# Interface swaps in a nanobody designed against a phage protein

The starting design was a 117-residue nanobody (VHH) set against a largely helical, acidic face of a phage protein.

Target sequence: MTREEMIKIIIKMYNETAEALEKADKEYNNDKKNAKKREVYRYVAAQEAVLNDLCYELEIDDLIDDGLDDEEK

Starting nanobody: QVQLAESGGGLVQPGGSLRLSCSASGGGFGFYSLGWYRQAPGKQRELVASIEAGLEQKTNYADSVKGRFTISRDNVEKRVYLEMNNLKPEDTAVYYCNAVRKKTEYWGQGTQVTVSS

The predicted pose of the binder on its target:
């Protein structure tokens, strides 16, 4: 497996987790007294935090769109 | 786009404690270096404490606050904190939360901290 292929897998994992976090965040914010929804939110948020650290340490965080315009336009 | 909101400021007596909180919204919180700055009337804004992204989460403090203030971050709850102990009148200022990534920098609105007897 090449470095490029590994990076693609990691970025895919991050993007999928970020989408799941956005969904969990919306569901939790619509029902903030729901302990189950808070648990799901925190679970996905913890996954996203670990993948953040991984991408940051590998210096590939620039490949992740955080809602800003594409930096290479 | 990160949006930052500070809370926890107020009036406290010398020797007292306050905990400032800064909540963030937007993606990629864990990619940002975070900091607390303060600005007293008639003075320039100065760094109080910072905490880097990544696993190390290296902290830096202004000499005037070392041993009294502690910065920390919660990448799950998307918050940064400043625990302020043994407060002095010289700590009176508006405190600002800051988030920095390679090409972007965000600031909160500020929260007033007043230390007076």
């Amino acid at each position: 497996m090449t470095r490029e292929e590994m990076i693609k897998i990691i970025i895919k994992m991050y993007n999928e987790t970020a989408e799941a976090l956005e969904k969990a965040d919306k569901e939790y914010n619509n029902d903030k007294k729901n302990a189950k929804k808070r648990e799901v939110y925190r679970y996905v948020a913890a996954q996203e935090a670990v993948l953040n650290d991984l991408c940051y340490e590998l210096e590939i965080d620039d490949l992740i769109d955080d809602g800003l315009d594409d930096e290479e336009k | 786009q990160v949006q930052l909101a500070e809370s926890g400021g107020g009036l406290v007596q010398p020797g007292g404690s306050l905990r400032l909180s800064c909540s963030a919204s937007g993606g990629g919180f864990g990619f940002y270096s975070l900091g607390w700055y303060r600005q007293a009337p008639g003075k320039q804004r100065e760094l109080v404490a910072s905490i880097e992204a990544g696993l190390e989460q290296k902290t830096n403090y202004a000499d005037s606050v070392k041993g009294r203030f502690t910065i920390s971050r919660d990448n799950v709850e998307k918050r940064v904190y400043l625990e302020m102990n043994n407060l002095k009148p010289e700590d009176t200022a508006v405190y600002y939360c800051n988030a920095v990534r390679k090409k972007t920098e965000y600031w909160g609105q500020g929260t007033q901290v007043t230390v007076s007897s």

All structures and outcomes came from computational assessment of the interface, and none from experiment. Residues are numbered sequentially along each chain, not by an antibody scheme.

All three binding loops touched the target. In CDR1, F31 lay against target Y14, N52, C55, D61 and I64, and Y32 hydrogen-bonded to target D66. In CDR2, A53 rested on target Y56, and L55 on target D53 and E57. CDR3 reached a target loop, where R101 paired with D66. The framework added salt bridges, from E77 to target R38 and R42 and from K78 to target E48. Each step made swaps in the best design so far and was compared with it.

## Step 1: CDR2 and CDR3

G54N, R101H and K102N were together predicted to be very harmful. R101 had formed a salt bridge with target D66 and a hydrogen bond to the backbone of target D61, while K102 lay against target D62. Removing two positive charges beside these acids was a plausible cost, but the variant could not be placed reliably, so its contacts were unknown.

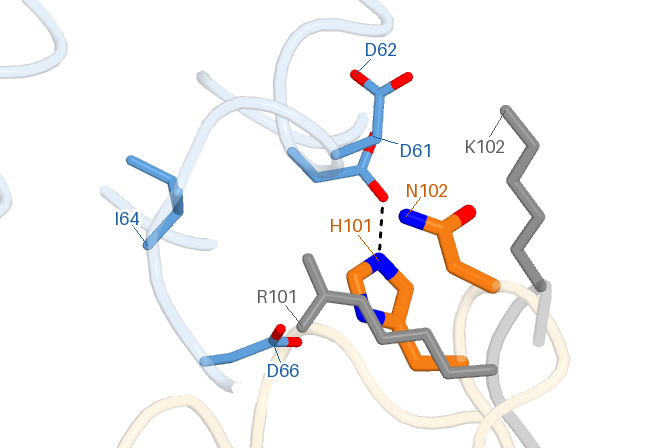
R101H and K102N near target D61, D62 and D66, with old side chains gray, new ones orange and target residues blue. Dashes in these pictures mark polar contacts in a single prediction; the text follows the consensus of the predictions, so the two can differ.

## Step 2: CDR1 and CDR2

G28A, F31W and G54V scored far below the starting design. F31 had been surrounded by target side chains, and tryptophan may have been too large there. Both glycines had only grazed the target, though replacing them could have restricted the loops. No dependable structure emerged to separate these explanations.

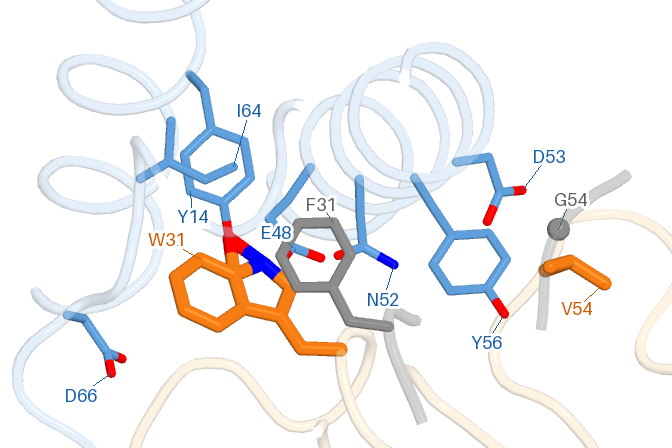
F31W and G54V with target Y14, N52, D53, Y56 and I64.

## Step 3: All three loops

G28P, G54S and K103N were expected to hurt, and the variant's position on the target was uncertain. All three original residues had made only marginal contact, so lost contacts explained little. Proline and serine allow fewer backbone shapes than glycine, which may have mattered.

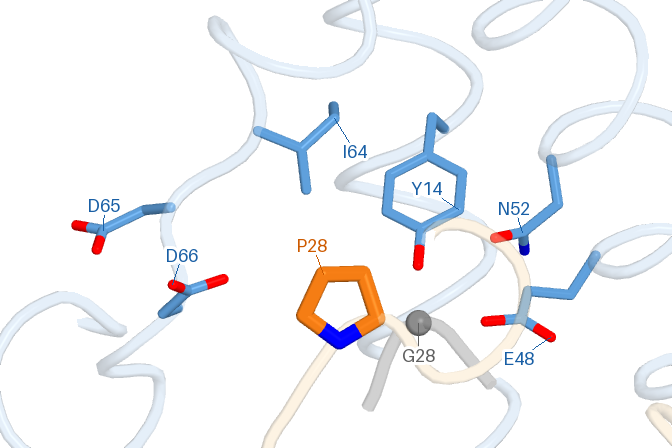
G28P near target Y14, E48 and N52.

## Step 4: CDR2 and CDR3

The pair L55Y and R101Q was computed to be unfavorable. Tyrosine put a bulky ring where leucine had met target D53 and E57, and neutral glutamine could not reproduce the salt bridge to target D66. Without a trustworthy model of the complex, neither swap could be singled out.

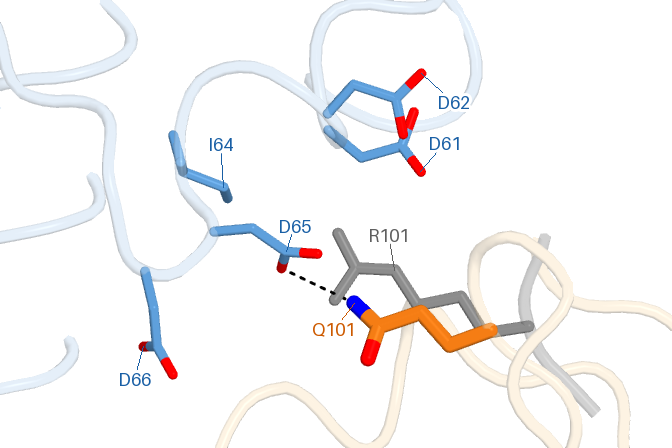
R101Q near target D61, D62 and D66.

## Step 5: All three loops

Combining G30Y, G54V and K102N was predicted to be strongly harmful, and left the binding arrangement unresolved. The backbone of G30 had hydrogen-bonded to target N52, so close an approach that a tyrosine may not have fitted. The variant also gave up the flexibility of G54 and the lysine beside target D62.

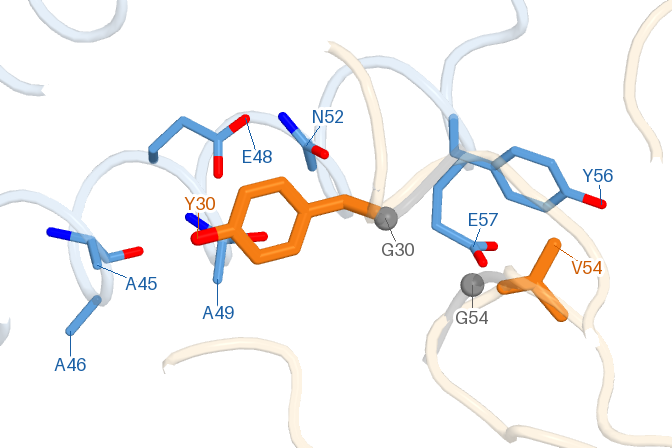
G30Y and G54V near target E48, N52, Y56 and E57, with the variant laid onto the earlier design's pose.

## Step 6: CDR2 and CDR3

With A53F, L55R and Y106V, the design scored far below the start and had no reliable placement. Phenylalanine may have crowded target Y56, against which the small A53 had rested. Arginine was in principle a match for the acids that L55 had touched, and Y106 had merely brushed target L68.

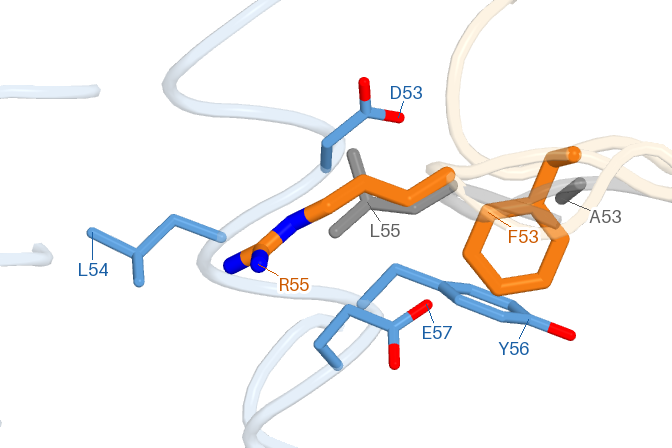
L55R and A53F near target D53, Y56 and E57, with the variant laid onto the earlier design's pose.

## Step 7: CDR1 and CDR2

G30S with A53M was expected to hurt substantially. Both swaps enlarged small residues lying against one target helix, at N52 and Y56 respectively. Crowding was a reasonable inference, although the model was too uncertain to show it.

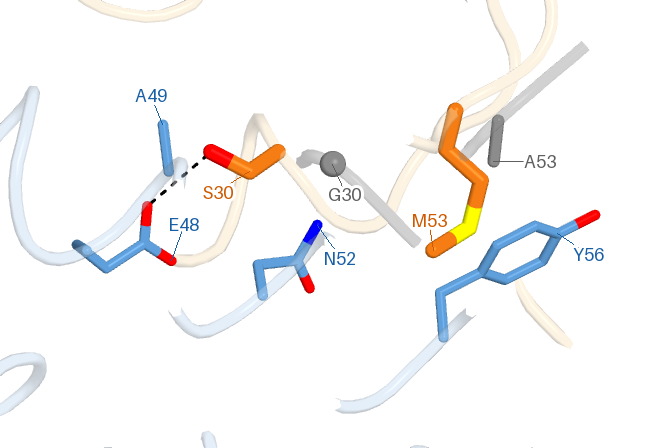
G30S and A53M with target E48, A49, N52 and Y56.

## Step 8: CDR1 and CDR2

F31L, L34M and L55V were predicted to be helpful and were carried forward. L31 lay against target N52, Y56 and D61, giving up the phenylalanine's contacts with target Y14, C55 and I64. V55 kept the leucine's contacts, including the backbone hydrogen bond to target E57, and position 34 had no consistent contact before or after. G30 lost its bond to target N52. The smaller side chains may have seated more easily, but the contacts did not clearly explain the gain.

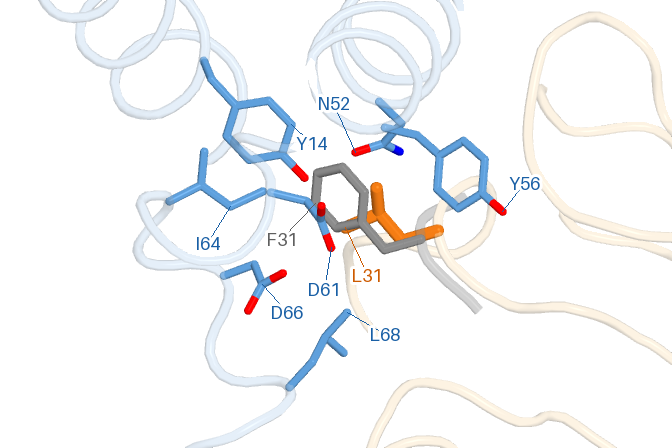
F31L among target Y14, N52, Y56, D61 and I64.

## Step 9: CDR1 and CDR2

G28I, A53V and G54V scored far below the best design so far. In that design, the backbone of G28 hydrogen-bonded to target E48, and A53 still rested on target Y56. Three branched side chains may have stiffened or crowded these close approaches, but no credible complex was obtained.

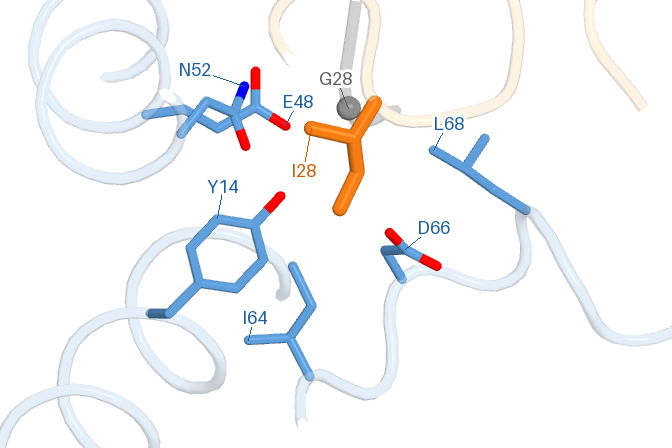
G28I near target Y14, E48 and N52, with the variant laid onto the earlier design's pose.

## Step 10: CDR1 and CDR3

G26L, Y32K and Y106K were computed to be favorable, and all three were kept. None of the replaced residues had held a consistent contact in the preceding best design. Now L26 lay against target L21, E22 and D25, while K32 met target Y56 and formed salt bridges with target D61 and D62. K106 only skimmed target D70.

The nanobody also shifted. Its E52 gained contact and a hydrogen bond with target Y56, and L31 exchanged its packing against target N52 and Y56 for a backbone hydrogen bond to N52. G28 lost its bond to target E48. The added packing and charge pairing probably contributed, though no swap was tested alone.

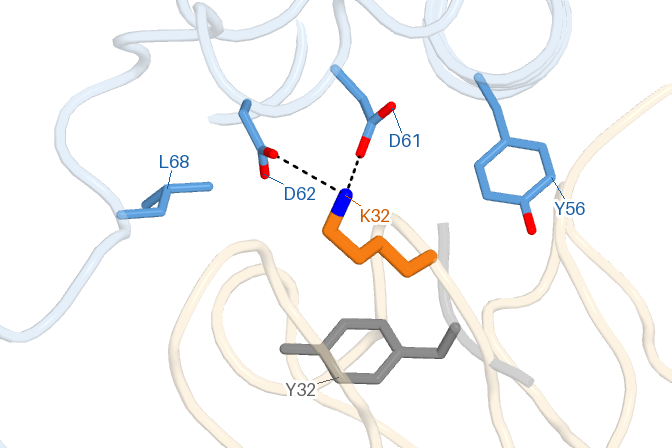
Y32K with target Y56, D61 and D62.

## Step 11: CDR1 and CDR3

L31Q and T104S were predicted to be very harmful, and the variant could not be positioned with confidence. L31 had lain against target I64, a nonpolar partner less suited to glutamine. T104 had no stable contact by then, making position 31 the likelier cause.

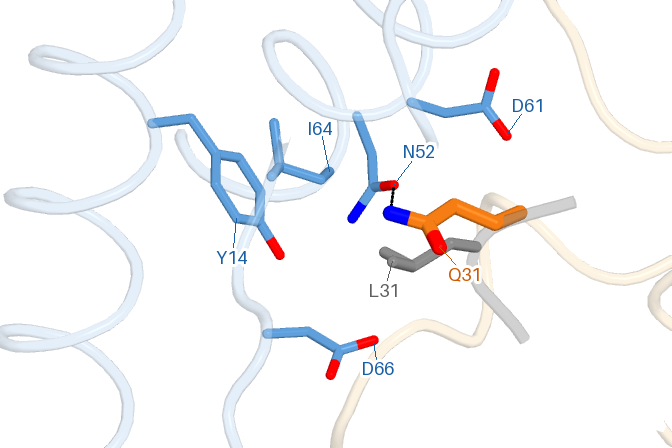
L31Q near target N52, D61 and I64.

## Step 12: CDR2

A53V with V55K was expected to hurt considerably. V53 still touched target Y56. K55 kept the backbone hydrogen bond to target E57 but lost the valine's packing there and formed no salt bridge in return. These modest contact changes did not account for so large a drop.

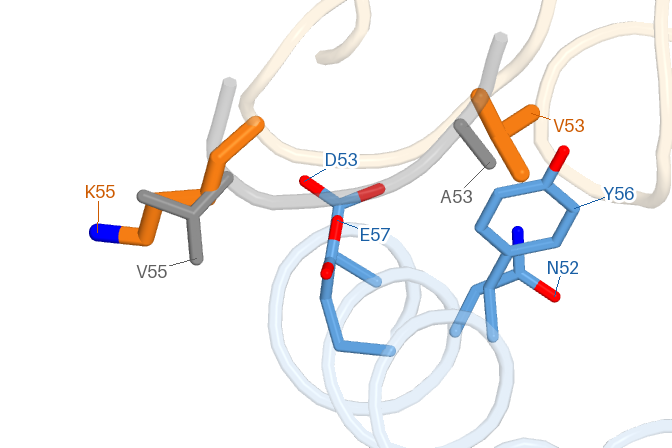
A53V and V55K with target D53, Y56 and E57.

## Step 13: CDR2 and CDR3

V55R and T104N scored above the best design so far and were retained. R55 kept the backbone hydrogen bond to target E57 and replaced the valine's packing with a salt bridge to the same residue. Position 104 had no lasting contact either way, so the new charge pair was the likelier source of the gain. Arginine had also appeared in step 6, where the accompanying swaps or the earlier pose may have masked any benefit.

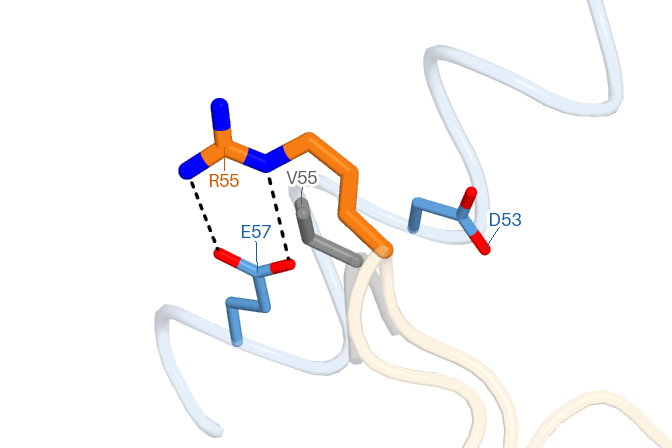
V55R beside target D53 and E57.

## Step 14: All three loops

L31F, R55Q and R101S were computed to be strongly unfavorable. F31 lacked the leucine's contact with target I64, and Q55 lost the salt bridge to target E57. R101 had paired with target D66 and D69 and lain against L68, whereas serine offered only a hydrogen bond to D66. As the nanobody shifted, G30 bonded to target Y14, but L26 left target L21 and E22, and K32 lost its salt bridge to target D62. The weakened charge pairing probably mattered.

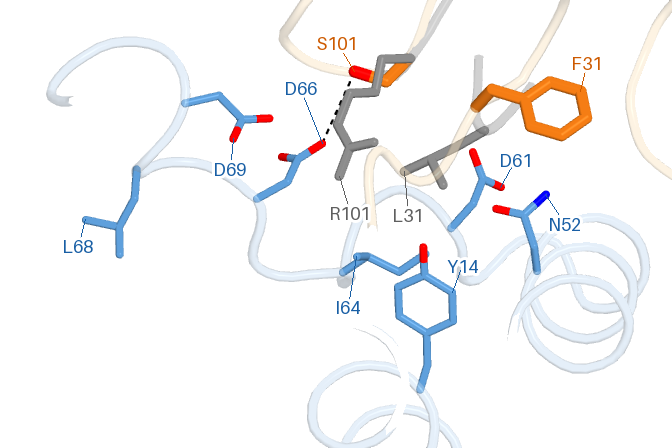
L31F and R101S with target N52, I64, D66, L68 and D69.

## Step 15: CDR2 and CDR3

The design carrying A53L, G54A and R101T scored far below the best so far. L53 no longer held against target Y56. A54 touched that ring instead, without the glycine's backbone hydrogen bond to target D53. T101 reached target D66 and L68 but could not form salt bridges. In the shifted pose, L26 slid from target L21 and E22 toward target K26, and L31 left target I64. A new contact between binder V2 and target L68 evidently did not compensate.

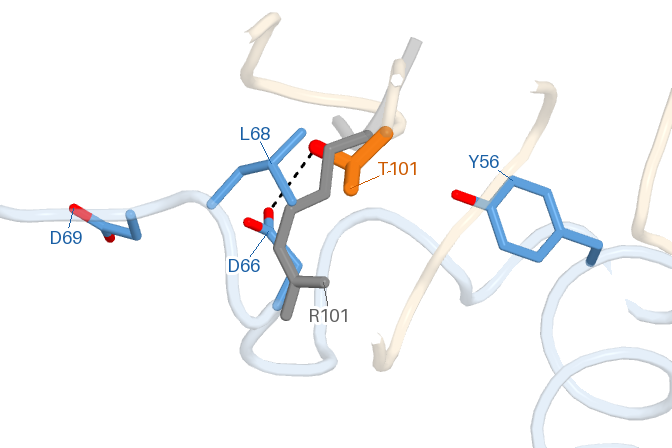
R101T with target D66, L68 and D69.

## Step 16: All three loops

G27M, G54N and R101N were predicted to be highly harmful, with no convincing placement on the target. G27 had only brushed target L68. The other swaps altered the glycine bonded to target D53 and removed the charge facing target D66 and D69, either of which could have been costly.

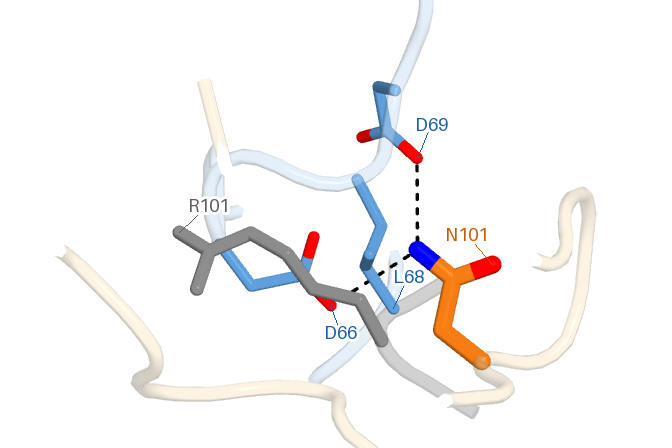
R101N near target D66, L68 and D69.

## Step 17: CDR1 and CDR3

L26I, L31I and R101L were expected to hurt greatly. The isoleucines made backbone hydrogen bonds, to target D25 and N52 respectively, but lacked the leucines' packing, perhaps because they branch closer to the backbone. L101 made no persistent contact. The nanobody moved, bringing its G27 to target D25 and its F29 to target A18 and E48, but these gains apparently fell short of the losses.

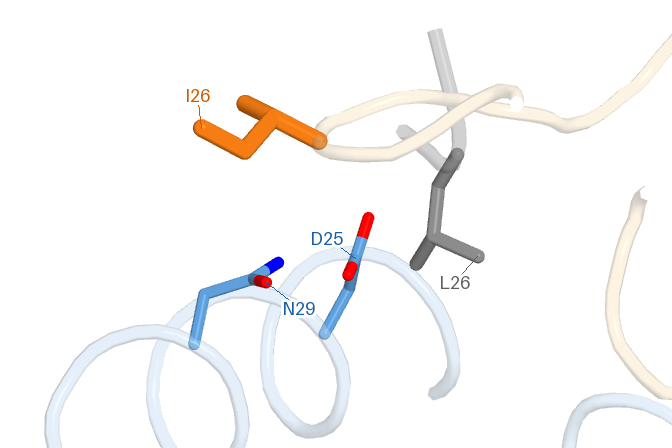
L26I near target D25 and N29, with the old binder laid onto the new pose.

## The final design and the target's preferences

The best design overall came from step 13. It scored far above the start and had a confidently predicted interface. It differed from the start by G26L, F31L, Y32K, L34M, L55R, T104N and Y106K.

Final nanobody: QVQLAESGGGLVQPGGSLRLSCSASLGGFGLKSMGWYRQAPGKQRELVASIEAGREQKTNYADSVKGRFTISRDNVEKRVYLEMNNLKPEDTAVYYCNAVRKKNEKWGQGTQVTVSS

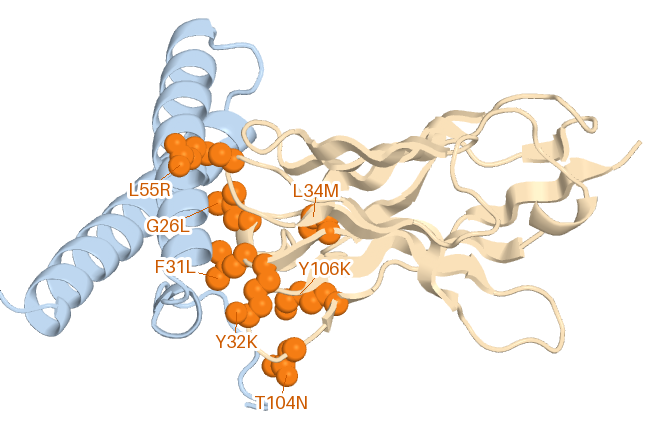
The final complex, with the target pale blue, the binder pale orange and side chains that differ from the start as orange spheres.

The predictions favored long, positively charged side chains facing the target's acids: K32 at D61 and D62, R55 at E57, R101 at D66 and D69, and K102 at D69. Framework K78 paired with target E48, while E77 supplied the opposite charge for target R38 and R42. Neither framework residue was varied.

Leucine was favored at binder position 26, against target L21, E22 and D25, and at position 31, against target I64. Around target D53 and Y56, the models preferred small binder residues, A53 and G54, with binder E52 hydrogen-bonded to the tyrosine.

The predictions argued against enlarging A53, replacing G28, G30 or G54, or removing R101, since every variant that did so scored lower. Because swaps always came in groups, these are patterns and not isolated effects. For this target, the models favored compact loops, well-fitted leucines and positive charges that actually reach an acidic partner.